# Shaping a minibinder for a C-type lectin domain

The target was a C-type lectin domain-containing protein from Percomorphaceae.

Target sequence: MMALTTEDHVVKRSTQCDKGWSLHGERCFRYFPAPTSWAAAEKSCLGFHGNLASVNNADEEHWIQRLARKKRTWIGGTDAHQEGHWVWSDGTPFKYVNWCRKEPNNARGNQHCLQINYTAKNCWDDNNCKVRKGYVCAKKR

Starting minibinder: QDEEDKKVEKAADRLLSKLKINLKSFGNFNTLFVFLRRHFLLTTDDDDDDDEFEFFFKIMKYLRKKQ

Every structure described here, and every gain, loss or lack of change in binding, was computed rather than measured.

## The binder's second and third helices

The first design made the substitution M60H in the binder's third helix. Met60 had no assignable partner, because the starting binder could not be placed reliably on the target. From what the model said, M60H likely diminished binding. The variant's placement was equally uncertain, so no contact explained the loss, and the starting sequence remained the working design.

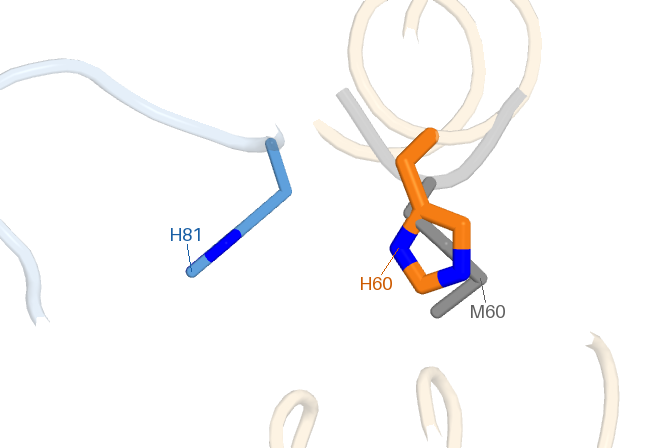
M60H beside target His81, with the old side chain in gray, the new one in orange and the target in blue. Each close-up shows one of several predicted models, with close polar atoms joined by dashes; the discussion ignores those that don't recur across predictions.

F53V+F57H replaced two phenylalanines in the same helix, neither with known contacts. The binder bearing them was predicted to stick worse than the working design. It had less hydrophobic surface to offer, but with its position still unresolved, the cause stayed open.

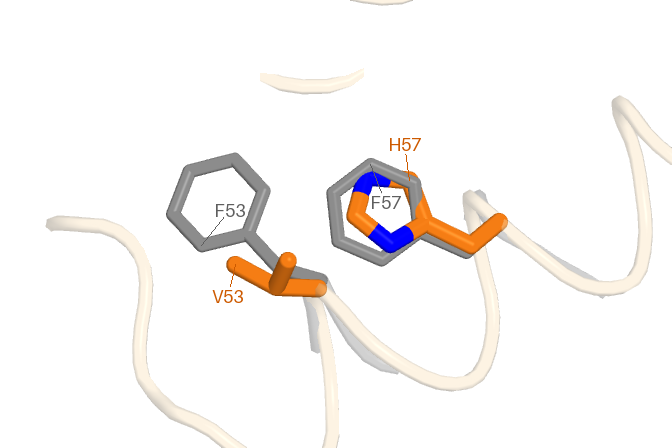
F53V+F57H, with the old binder laid onto the new pose and no target residue near enough to draw.

N30Y+K61T changed Asn30 in the binder's second helix and Lys61 in its third, again without established partners. With these substitutions, the complex was expected to form less readily. No dependable binding mode emerged to show why.

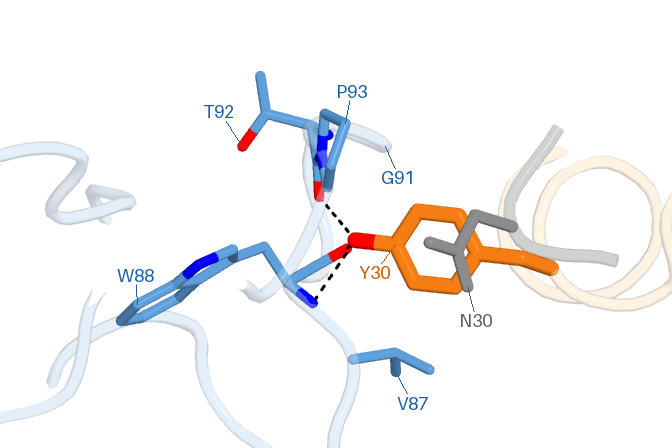
N30Y with target Val87, Trp88, Gly91, Thr92 and Pro93.

D50S+K61T removed the charges of binder Asp50 and Lys61, whose contacts were also unknown. The modelled interface was likely worse than that of the working design. This binder found no clear position either, and the starting sequence stayed.

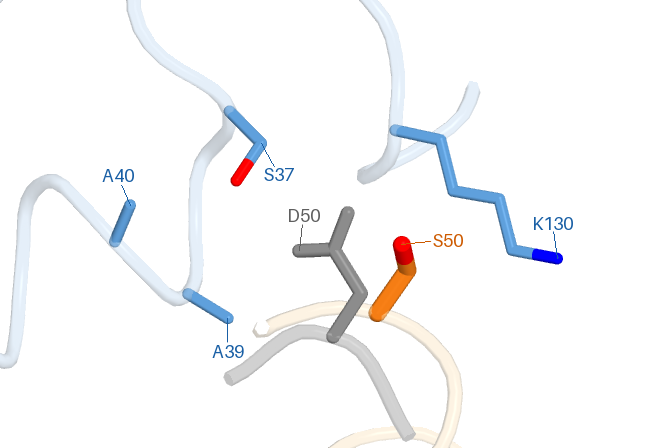
D50S with target Ser37, Ala39, Ala40 and Lys130.

D46L+F57R exchanged the binder's Asp46 and Phe57, both in the still unplaced third helix. According to the model, the pair likely enhanced binding greatly, and it became the working design. The binder now had a defined position, with Arg57 resting against target Ala80 and hydrogen bonding to that residue's backbone and to target His112. Leu46 had no consistent partner. Arginine's reach and hydrogen bond donors may have helped locate the helix, though neither substitution was tested alone.

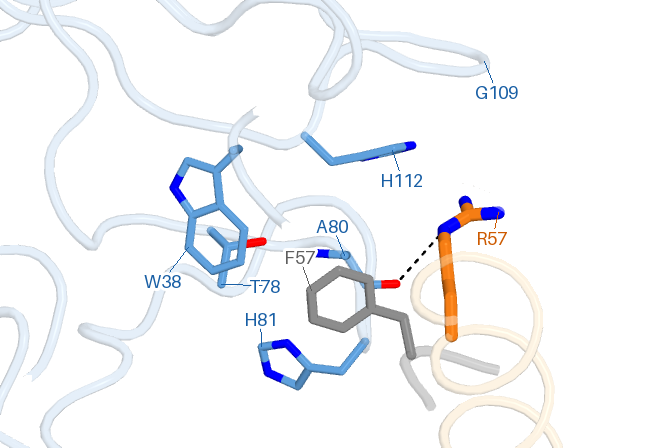
F57R among target residues including Ala80, His81 and His112.

## The target helix around Lys43 and the loop around His81

Next came F29P+V34I+D49V. Binder Phe29 had leaned on target His81, and Val34 on target Ser89 and Gly91, while Asp49 lay against target Ala39 and Ala40 and formed a salt bridge with Lys43. The resulting binder was predicted to stick better, and all three substitutions were carried forward.

Pro29 made no lasting contact, Ile34 only grazed the target, and Val49 stayed on the alanines without the salt bridge. Elsewhere, binder Arg37 reached target Trp38, and binder Leu41 gained contact with target Glu42 and a backbone hydrogen bond to Lys43. Valine plausibly suited the nonpolar alanines, but the gain could equally have come from the second helix settling differently.

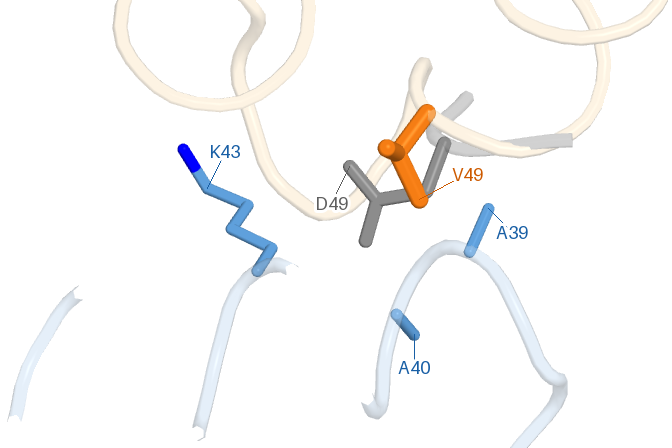
D49V with target Ala39, Ala40 and Lys43.

L41V+R64Q altered that same Leu41, which also touched target Leu46, and binder Arg64, which lay against target Gln82. In the model, the complex then formed far less readily. Val41 touched target Lys43 and Leu46 but lost Glu42 and the backbone hydrogen bond, and binder Thr44 and Leu46 also let go of that helix. Gln64 bonded to the backbone of target His81. The shorter, beta-branched valine may have loosened this end of the interface, although position 64 could have contributed.

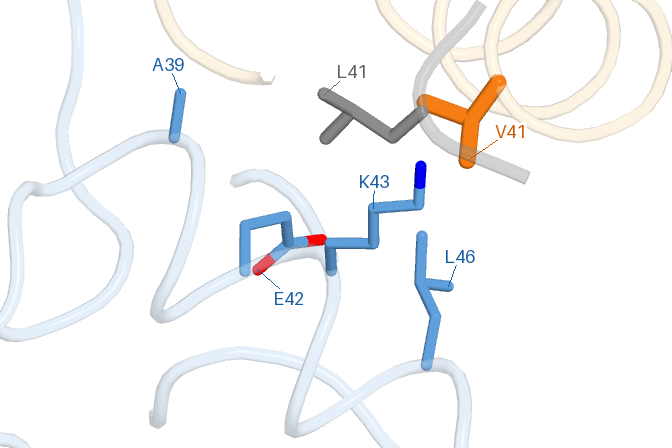
L41V with target Ala39, Glu42, Lys43 and Leu46.

N30D+R57M replaced binder Asn30, which hydrogen bonded to target His81 and touched Val87, and binder Arg57, the partner of target Ala80 and His112. The computed interface was likely better, making this the working design.

Asp30 kept the old contacts and added packing and a hydrogen bond with target His85. Met57 stayed on target Ala80 without arginine's hydrogen bonds, so those were apparently dispensable here. Binder Glu54 gained a salt bridge to target Lys130, and Arg64 a hydrogen bond to target Gln82, while binder Val49 and Phe53 lost some packing. A carboxylate is a good acceptor for histidine side chains, which may account for part of the gain.

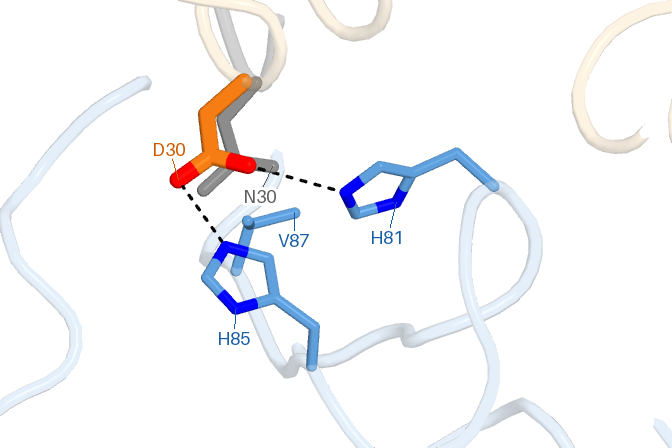
N30D with target His81, His85 and Val87.

F53W+R64K enlarged binder Phe53, which nestled against target Trp38, Ala39 and Cys129, and shortened Arg64, the partner of target Gln82. The model suggested little or no effect on binding, and the pair was not kept. Trp53 retained only target Ala39, and Lys64 touched Gln82 without a hydrogen bond. Gains elsewhere, including a salt bridge from binder Arg37 to target Glu42, may have offset the losses.

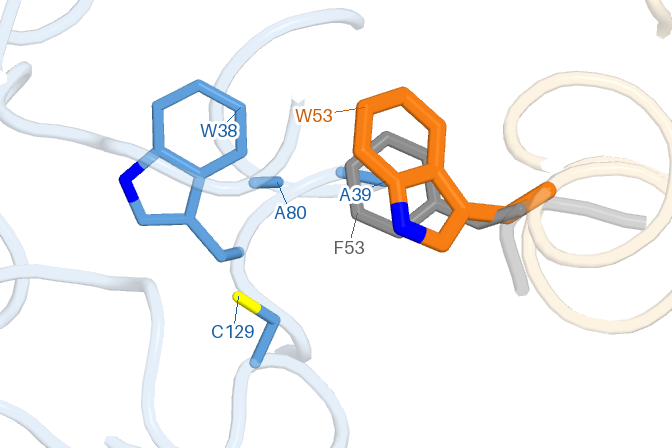
F53W with target Trp38, Ala39, Ala80 and Cys129.

## The binder's N-terminus and the face of its second helix

Q1M+D2T changed the binder's first two residues, neither of which engaged the target consistently. This binder was predicted to stick better than the working design and replaced it. Met1 and Thr2 also stayed out of the interface, while distant binder Lys61 gained contact with target Ala80. The contacts offered no direct explanation.

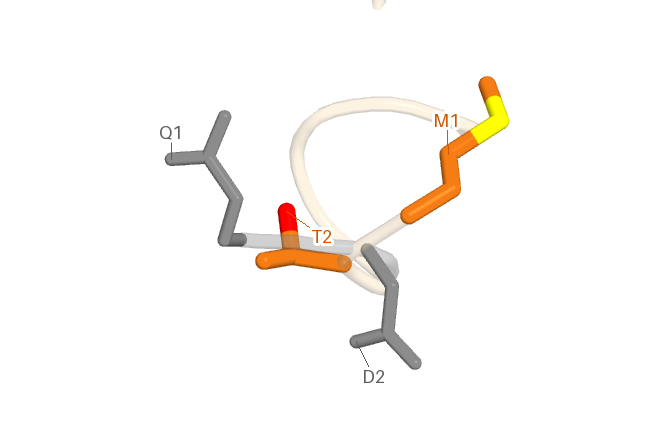
Q1M+D2T, with the old binder laid onto the new pose and no target residue within drawing range.

F33Y+L41N added a hydroxyl to binder Phe33, which touched target His81, and put an amide in place of Leu41, which by now spanned target Ala39, Glu42, Lys43 and Leu46. The complex was predicted to form far less readily. The binder shifted, and although Tyr33 touched target Thr78, His81 and Val87, Asn41 found no stable partner. Binder Asp30 lost target His85, and Arg37 lost target Trp38. A small polar group was probably a poor replacement for leucine's hydrocarbon, though the tyrosine may also have moved the binder.

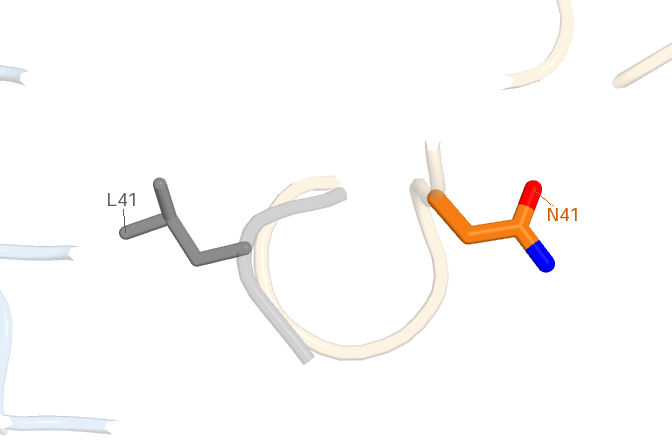
L41N, with the old binder laid onto the new pose and no target residue close enough to show.

R37L came alone, replacing a binder arginine that lay against target Trp38. The modelled interface was likely better than that of the working design, and the substitution was kept. Leu37 held the same contact, and binder Phe33 extended its packing to target Thr78 and Val87. Leucine probably suited the tryptophan ring because it covered the nonpolar surface without drawing a charge out of water.

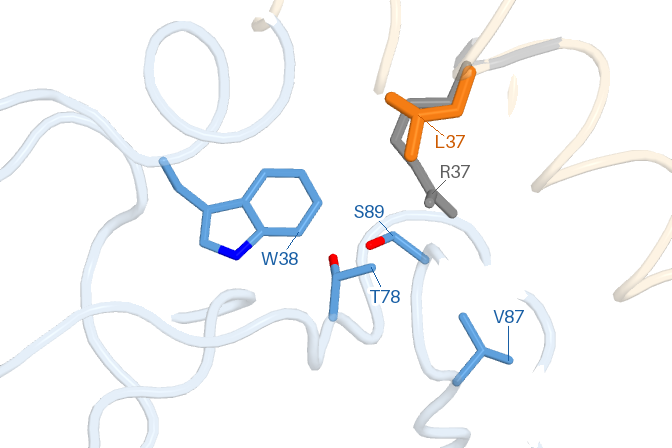
R37L with target Trp38, Thr78, Val87 and Ser89.

## Around target Ala40, Leu46 and Gly91

D45P+L46D+D47E rewrote the entry to the binder's third helix. Asp45 had brushed target Lys43, binder Leu46 had covered target Ala40 and Lys43, and Asp47 had no regular partner. By the model's account, binding was likely unchanged, so the working design stayed. Asp46 formed a salt bridge with target Lys43 but left Ala40, while Pro45 and Glu47 behaved like their predecessors. Charge pairing may have compensated for the lost packing.

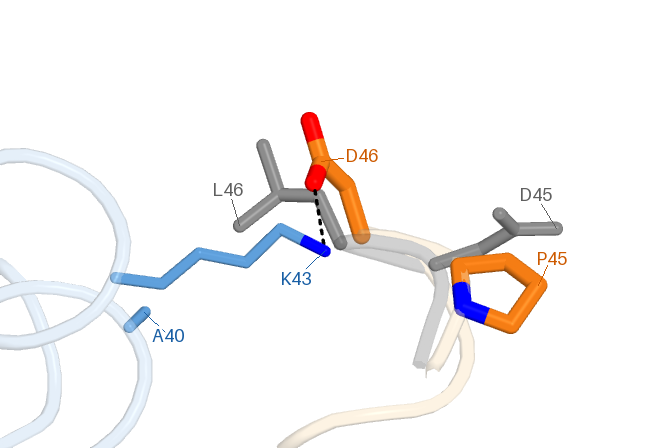
D45P+L46D with target Ala40 and Lys43.

L41A+M60E trimmed the binder leucine lying along the target helix and put an acid in place of Met60, which touched target His81. This binder was expected to stick worse. Ala41 kept only target Lys43, including the backbone hydrogen bond, and Glu60 scarcely reached His81. Hydrogen bonds from binder Asp30 to target His81 and from Lys61 to target His112 also disappeared. Thinner packing at either substituted position could have been responsible.

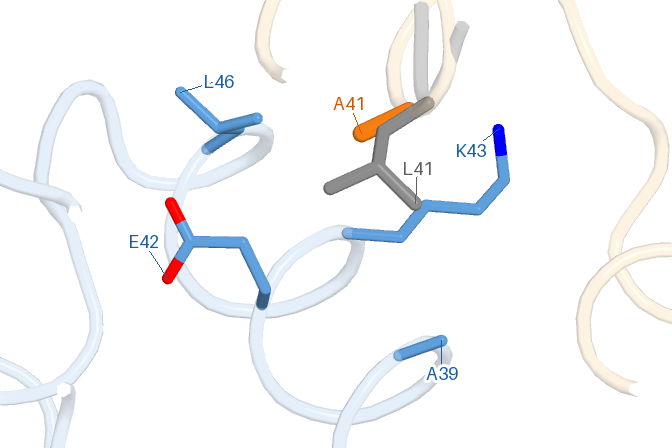
L41A with target Ala39, Glu42, Lys43 and Leu46.

A11G+I34V changed Ala11, outside the interface in the binder's first helix, and Ile34, which skimmed target Trp88, Ser89 and Gly91. The modelled complex formed about as readily as before, and neither substitution was adopted. Val34 rested on target Gly91, suggesting that this edge accepted either branched side chain.

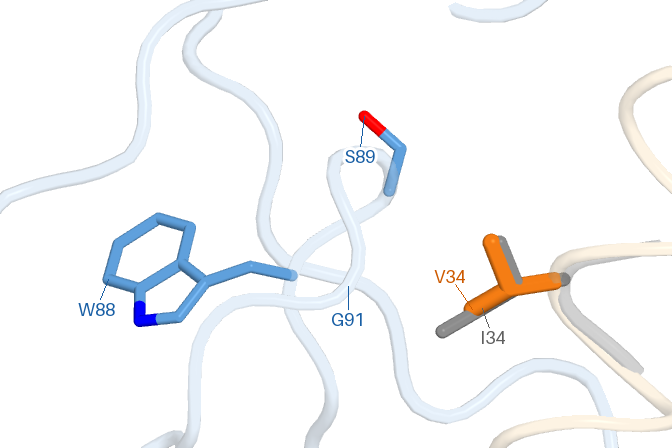
I34V with target Trp88, Ser89 and Gly91.

K20G+V49I+M60Q involved binder Lys20, in a loop with no persistent target contact, Val49 on target Ala40, and Met60 on target His81. The computed interface was likely equal to that of the working design, which was retained. Ile49 spread across target Ala39, Ala40 and Lys43, Gln60 kept His81, and Gly20 stayed free. Binder Leu42 lost target Leu46, which may have counted against the added packing.

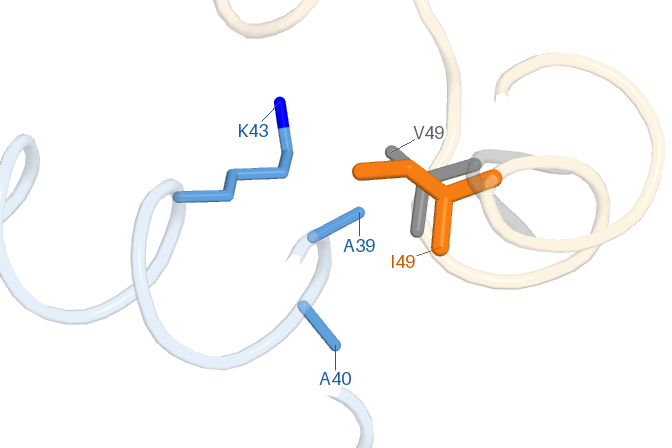
V49I with target Ala39, Ala40 and Lys43.

L41Y+E54W placed aromatics at binder Leu41, on the target helix, and Glu54, the salt bridge partner of target Lys130. From what the model said, the pair likely diminished binding sharply. Tyr41 preserved leucine's contacts, but Trp54 made none reliably. Binder Asp30 lost its hydrogen bond to target His81, while Leu37 and Leu42 came away from target Trp38 and Leu46, respectively. The missing salt bridge, a bulky tyrosine displacing its neighbors, or both could explain the drop.

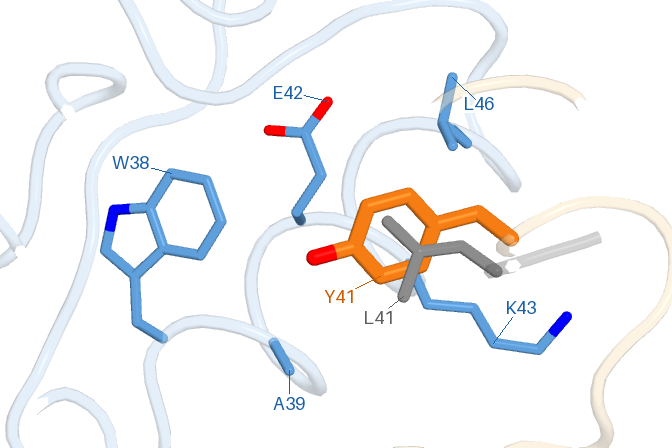
L41Y with target Trp38, Ala39, Glu42, Lys43 and Leu46.

L37V+R38F shortened the binder leucine on target Trp38 and replaced binder Arg38, which only just reached target Leu46. The binder bearing them was predicted to stick worse. Val37 no longer held the tryptophan, and Phe38 took up contact with target Leu46 as binder Leu42 lost it. Valine was probably too short, and the phenylalanine may merely have traded one contact for another.

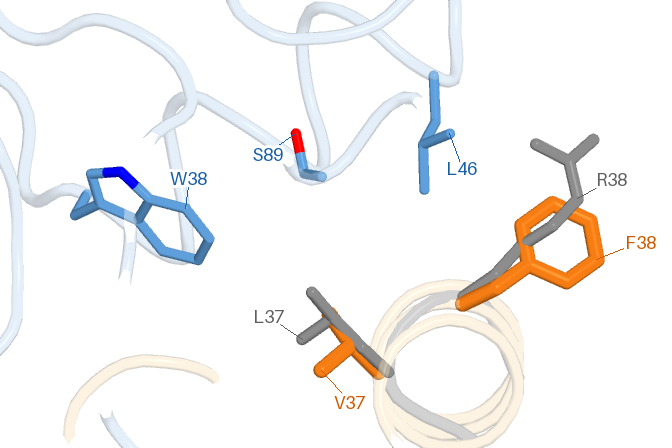
L37V+R38F with target Trp38, Leu46 and Ser89.

V49I+K66Q changed binder Val49, on target Ala40, and Lys66, which had no settled partner. The complex was predicted to form about as readily, and the working design stood. Ile49 again covered target Ala39, Ala40 and Lys43, while Gln66 remained unengaged. Broader contact had once more brought no evident benefit, so valine was probably large enough.

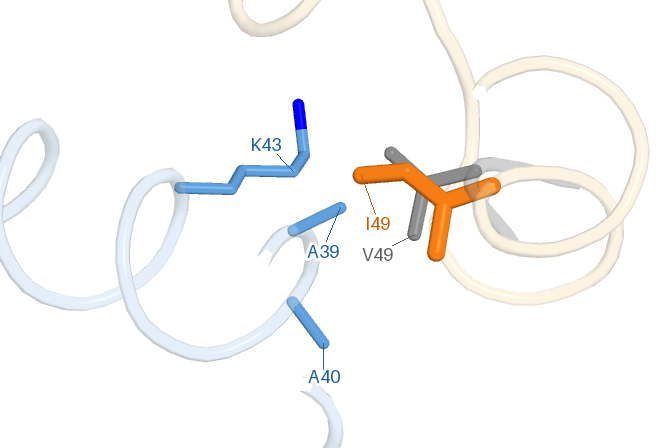
V49I alongside target Ala39, Ala40 and Lys43.

## What this target wants from a binder

The best design overall was the one completed by R37L. It carried Q1M+D2T+F29P+N30D+V34I+R37L+D46L+D49V+F57M and was predicted to bind far better than the start, with a confidently modelled interface.

Final minibinder: MTEEDKKVEKAADRLLSKLKINLKSFGNPDTLFIFLLRHFLLTTDLDDVDDEFEFFMKIMKYLRKKQ

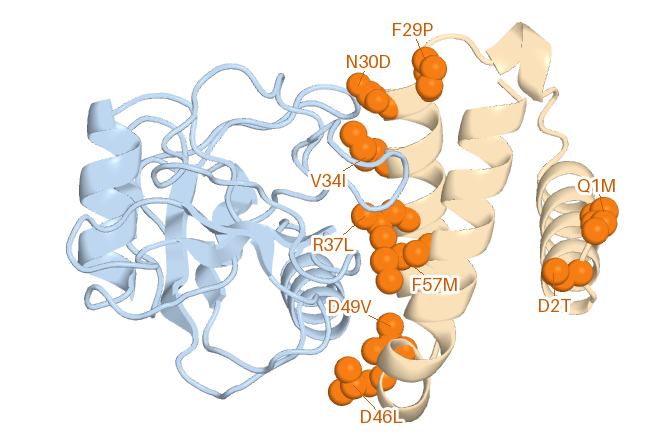
The whole final complex, with the target in pale blue, the binder in pale orange and side chains that differ from the start as orange spheres.

The predictions favored nonpolar side chains of the right length against the target helix running from Trp38 to Leu46. Binder Leu37 on target Trp38 had the cleanest support, since it was introduced alone. Every design replacing binder Leu41, whether with valine, asparagine, alanine or tyrosine, fared worse, though each carried a second substitution. Binder Leu42, Leu46, Val49 and Phe53 completed this patch, with hydrogen bonds from Thr44 to target Lys43 and from Asp50 to target Ser37.

Around target His81, the predictions favored an acceptor, binder Asp30, for the target histidines, beside packing from binder Phe33, Met57 and Met60. Charged residues lined the rim: binder Glu54 paired with target Lys130, Lys61 with target His112, and Arg64 with target Gln82.

Binder positions 34 and 49 appeared to accept valine or isoleucine, and position 46 leucine or aspartate once the interface was established. The changes to avoid, as far as combined substitutions could show, were replacing the binder's Leu41, shortening its Leu37 and giving up the acid at position 54.